# A minibinder for a Streptomyces UBP-type domain protein

Let's begin with a tryptophan. It sits in a loop of our target, a UBP-type domain-containing protein from Streptomyces, and offers its broad, flat ring to a helical minibinder of 73 residues. All the structures and binding effects I describe are computed by a model, and none is measured in a laboratory.

Here is the target: MTSPHGIDPAVPPSGTGCVECDAGGGWWFHLRRCAQCGHIGCCDDSPGKHATAHARDSGHPVIRSFEPGEAWFYDYETSEGYASGPPLAPPESHPVDQPTPGPAGRVPADWADRLG

And here is the starting binder: SKEIWKAIQEVAEEFYDSGEYEFNPHLISRNQVRVIKKLKGDKELLLIVAGMNLVNFYELFEKALSEYKKRHQ

That tryptophan is W72. The binder also covers a nonpolar patch formed by the target's F29, W111 and L115, and meets the target's acidic D45. We make each mutant from the best design so far, which I call the baseline, and compare the two.

1. We start with L54I, in the binder's fourth helix. The leucine rests against target E70 and W72, and its backbone hydrogen-bonds to E70. Computed binding goes up, and this becomes the baseline. Isoleucine keeps those contacts, while binder F23 now reaches W72. Perhaps branching closer to the backbone lets the binder settle better around that ring.

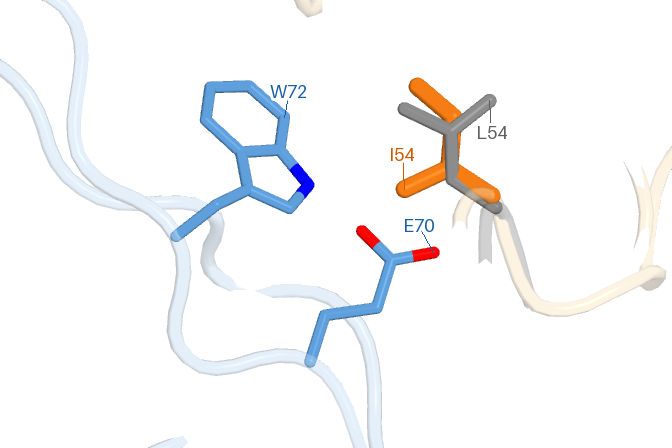
L54I beside target E70 and W72, with the old side chain gray, the new one orange and target residues blue. In every panel, a dashed line is a polar contact in that particular model; some don't hold up in repeat predictions, and the text doesn't count them.

2. Farther along that helix, S66K replaces a serine that makes no lasting contact with the target. Predicted affinity is lower, so the serine stays. The lysine finds no partner either, yet binder F23 and I54 both lose their packing against W72, which suggests an indirect effect.

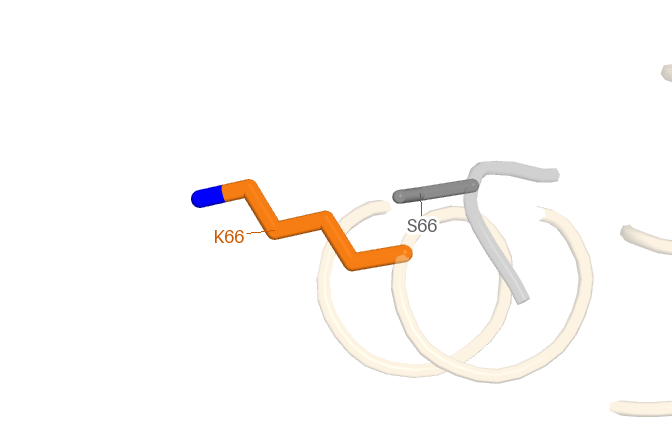
S66K, with no target residue near enough to draw.

3. Now take A50S, in the third helix. The alanine nestles against target F29 and T100, with a backbone hydrogen bond to H30. The result is a large predicted loss, and the model can no longer place the binder reliably. Serine adds only a hydroxyl, so this spot probably has little tolerance for extra size or polarity.

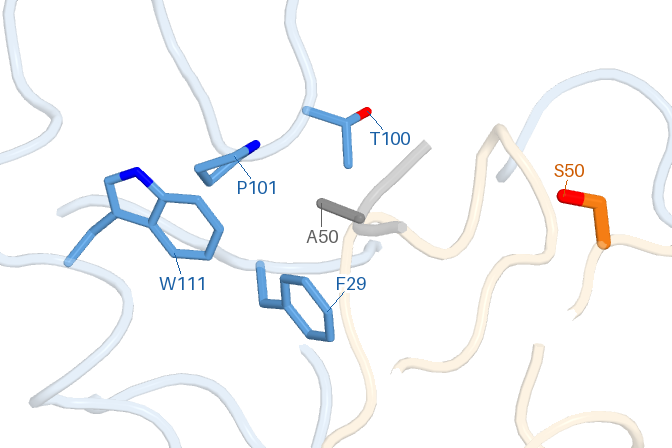
A50S with target F29, T100, P101 and W111.

4. V33Y changes a valine in the second helix that touches target F29, D45 and L115. This mutant is predicted to bind far more weakly, and no dependable complex emerges. A tyrosine ring is likely too bulky for the space among those residues.

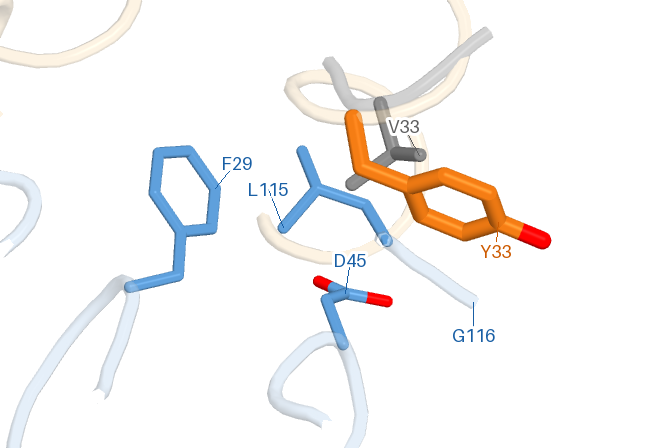
V33Y with target F29, D45, L115 and G116.

5. A50F returns us to the alanine beside target F29, H30 and T100. Computed binding goes down sharply, leaving the binder's position uncertain. Phenylalanine is nonpolar, so taken together with serine, it points to a shortage of room.

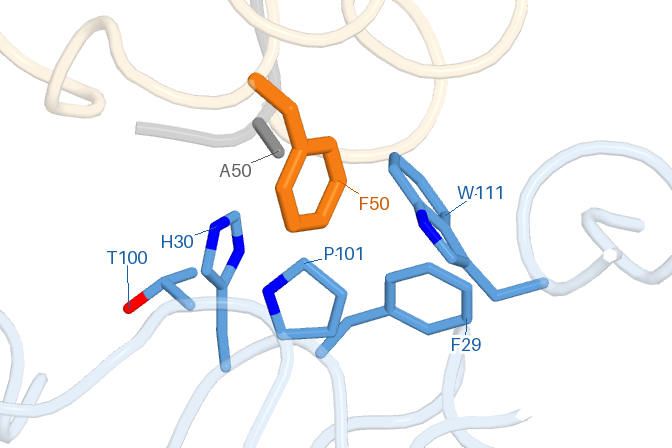
A50F with target F29, H30, T100, P101 and W111.

6. With S29A, in the second helix, we remove a hydroxyl from a residue that hydrogen-bonds to target D45. The mutation is expected to hurt, and we keep the serine. Alanine only grazes target R32 and D45, and binder F23 slips off W72. The missing hydrogen bond is the likeliest cause.

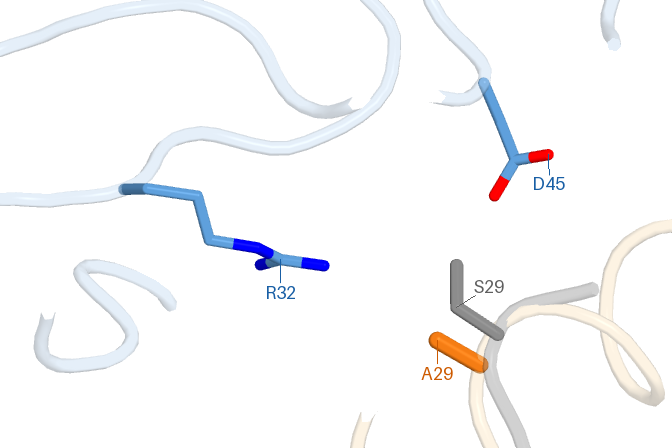
S29A with target R32 and D45.

7. Next comes a pair, V33I+N53G. The valine lies against target F29, D45 and L115, while the asparagine, in a loop, hydrogen-bonds to the backbone of target G69. Predicted affinity is much lower, with no trustworthy arrangement to inspect. Isoleucine may crowd its neighbors, or glycine may give up the bond and loosen the loop, but we can't separate the two.

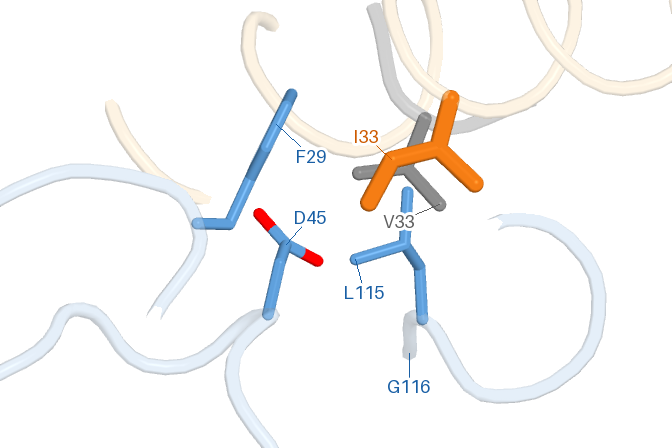
V33I with target F29, D45, L115 and G116.

8. E62M swaps out a fourth-helix glutamate that has no regular partner on the target. We get a predicted gain, and M62 joins I54 in the baseline. The methionine doesn't engage the target either, although binder F23 picks up target G81. The contacts offer no direct explanation.

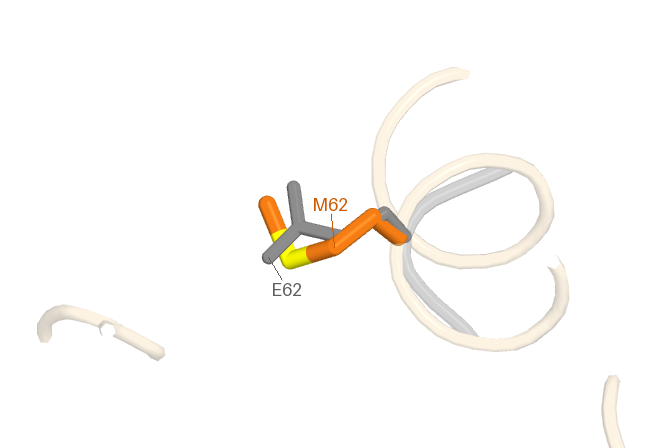
E62M, with no target residue close enough to show.

9. Consider E20I+R30K. The glutamate, in a loop, has no stable hold on the target, and the arginine, in the second helix, just brushes target D45. This mutant is predicted to bind more tightly, so both mutations enter the baseline. K30 forms salt bridges with target D44 and D45, while I20 remains unengaged. Binder P25 loses contact with target Y74, as does binder H26 with target Y76. Pairing lysine with neighboring acids plausibly outweighs that, but neither mutation is tested alone.

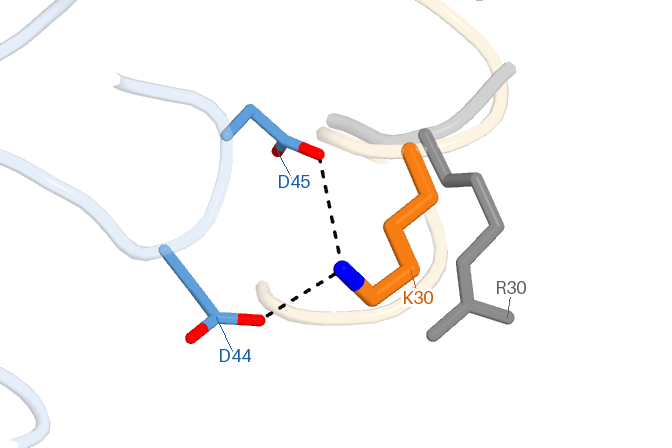
R30K with target D44 and D45.

10. K37M alters a second-helix lysine that leans on target L115 and hydrogen-bonds to its backbone. Computed binding goes down steeply, and the model finds no convincing fit. Methionine has a similar reach but no side-chain hydrogen-bond donor, so the lysine's amino group seems to matter.

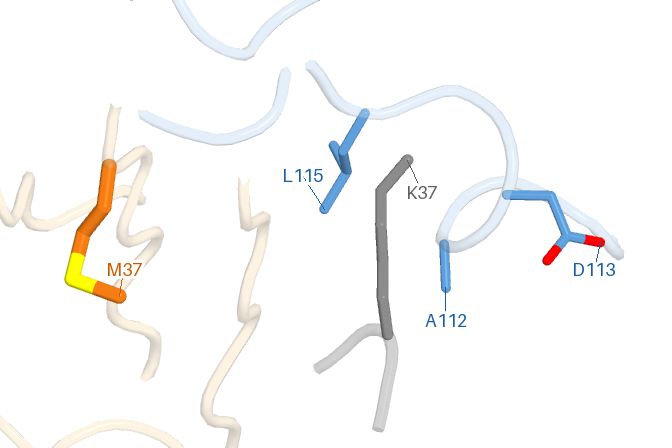
K37M with target A112, D113 and L115.

11. Over in the first helix, F15Y adds a hydroxyl to a ring with no persistent target contact. Predicted affinity is about the same, and the baseline stands. The tyrosine also stays out of the interface, which may be why.

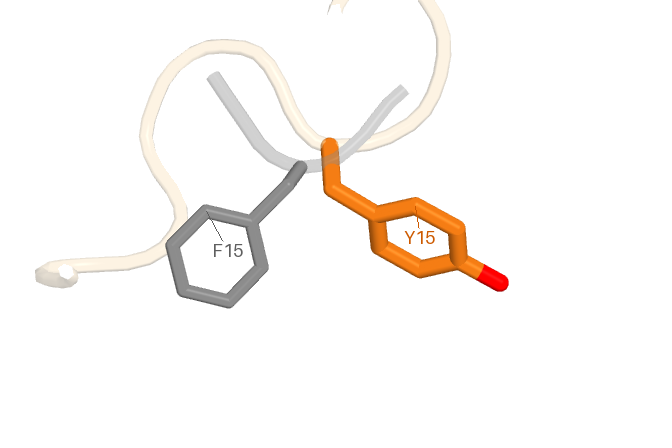
F15Y, with no target residue within drawing range.

12. P25L replaces the proline early in the second helix, which sits against target W72 and G81. The predicted loss is large, and the binder has no well-defined placement. Proline's compact ring may both fit this surface and shape the start of the helix in a way leucine cannot.

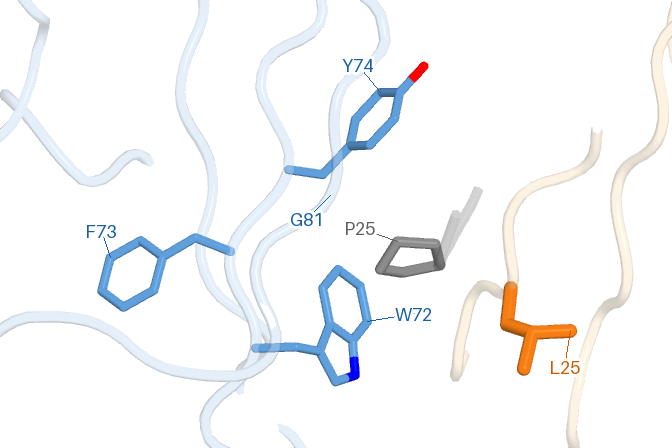
P25L with target W72, F73, Y74 and G81.

13. Next door, N24Y changes a loop asparagine that hydrogen-bonds to the backbone of target S79. This is expected to hurt badly, and the modelled complex becomes unreliable. Either the loss of that bond or the bulk of the ring could be responsible.

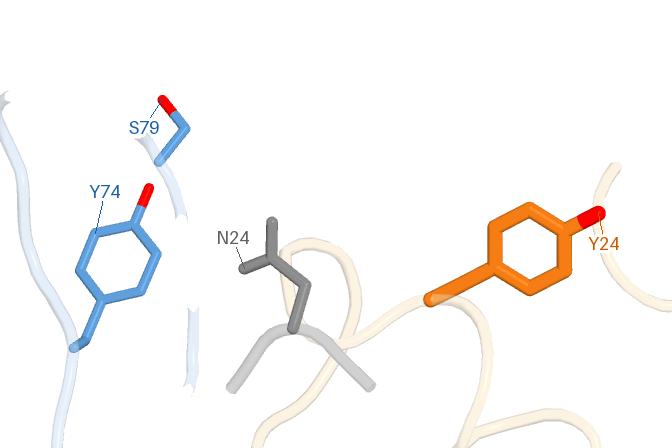
N24Y with target Y74 and S79.

14. G41K puts a long side chain on a loop glycine with no consistent target contact. Computed binding is essentially unchanged, so we keep the glycine. K41 has no steady partner either. Its neighbor, binder K40, gains a salt bridge to target D113, apparently worth little here.

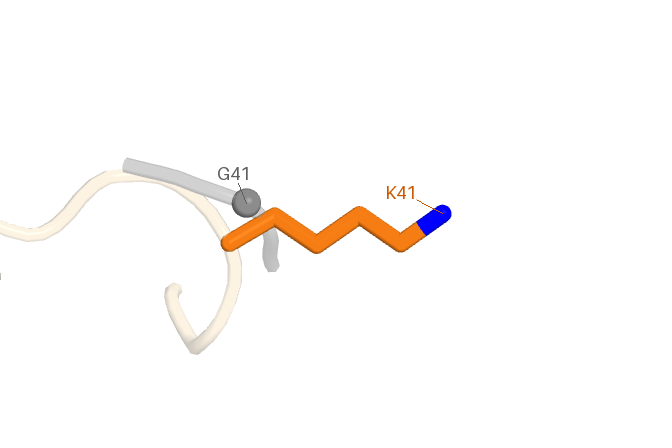
G41K, with no target residue near enough to appear.

15. A50E brings an acid to the alanine that, in this baseline, touches target F29 and hydrogen-bonds through its backbone to H30. Predicted affinity is far lower, with no credible bound structure. Glutamate is both larger and charged, and presumably suits a cramped, nonpolar spot poorly.

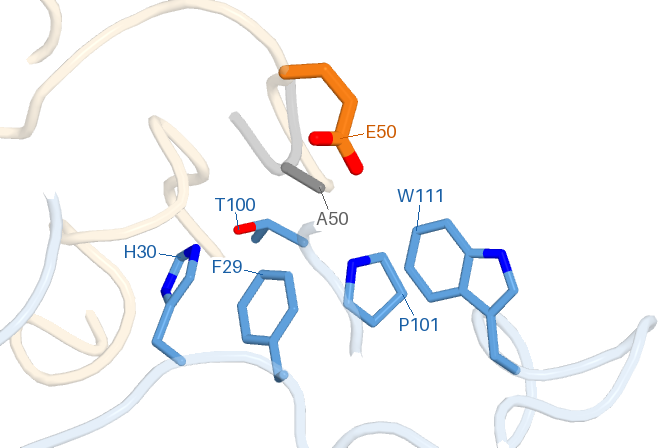
A50E with target F29, H30, T100, P101 and W111.

16. N24D revisits the asparagine bonded to the backbone of target S79. Computed binding holds roughly level, and the baseline keeps N24. Aspartate gives up that bond and merely skims target Y74. Binder H26 regains target Y76, while binder K30 loses its bridge to target D44. So the S79 bond looks dispensable, and tyrosine's trouble is more likely its size.

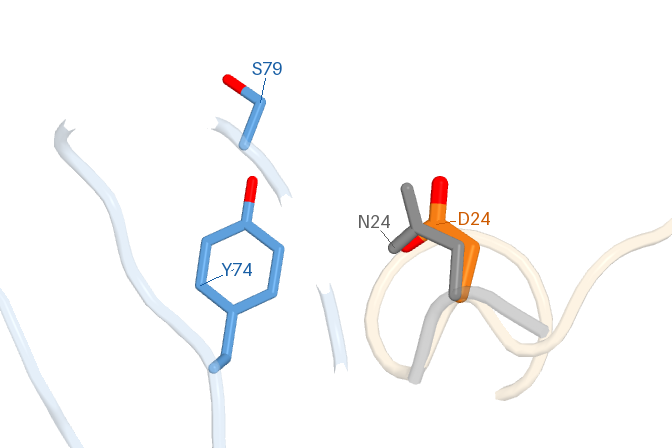
N24D with target Y74 and S79.

That leaves E20I+R30K+L54I+E62M as our best design, predicted to bind far more tightly than the start, with a confidently modelled interface.

Here is its sequence: SKEIWKAIQEVAEEFYDSGIYEFNPHLISKNQVRVIKKLKGDKELLLIVAGMNIVNFYELFMKALSEYKKRHQ

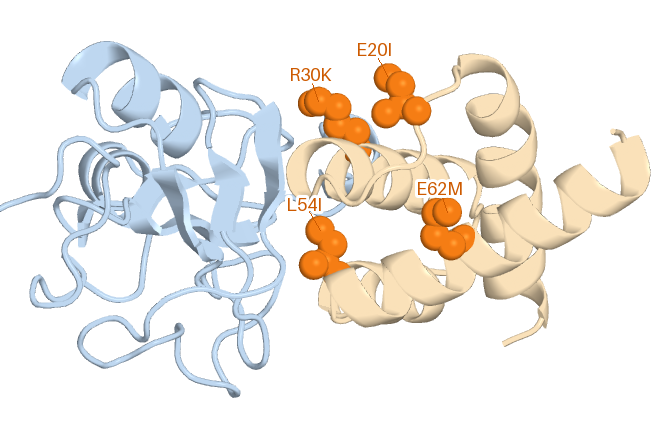
The final complex, with the target pale blue, the binder pale orange and the side chains of E20I+R30K+L54I+E62M as orange spheres.

So what does this target want? The predictions favor a close nonpolar fit over its F29, W111 and L115, supplied by binder V33, I36, L46, L47 and A50. Around target W72, they favor an aromatic ring at binder position 23, proline at 25 and isoleucine at 54, with binder H26 against the nearby target Y74.

For polar contacts, they favor serine at binder position 29 to hydrogen-bond with target D45, and lysine at 37 to reach the backbone of target L115. Lysine at 30 suits the target's D44 and D45, and asparagine at 53 suits the backbone of its G69, though we only see those positions changed in pairs. Binder position 24 accepts a small polar side chain, either asparagine or aspartate.

Finally, the predictions argue against enlarging the binder's A50, putting a bulky ring at 24 or 33, trading P25 for leucine, or stripping the hydrogen-bonding groups from 29 and 37. And positions outside the interface still deserve attention, since methionine at 62 is expected to help, while lysine at 66 is expected to hurt.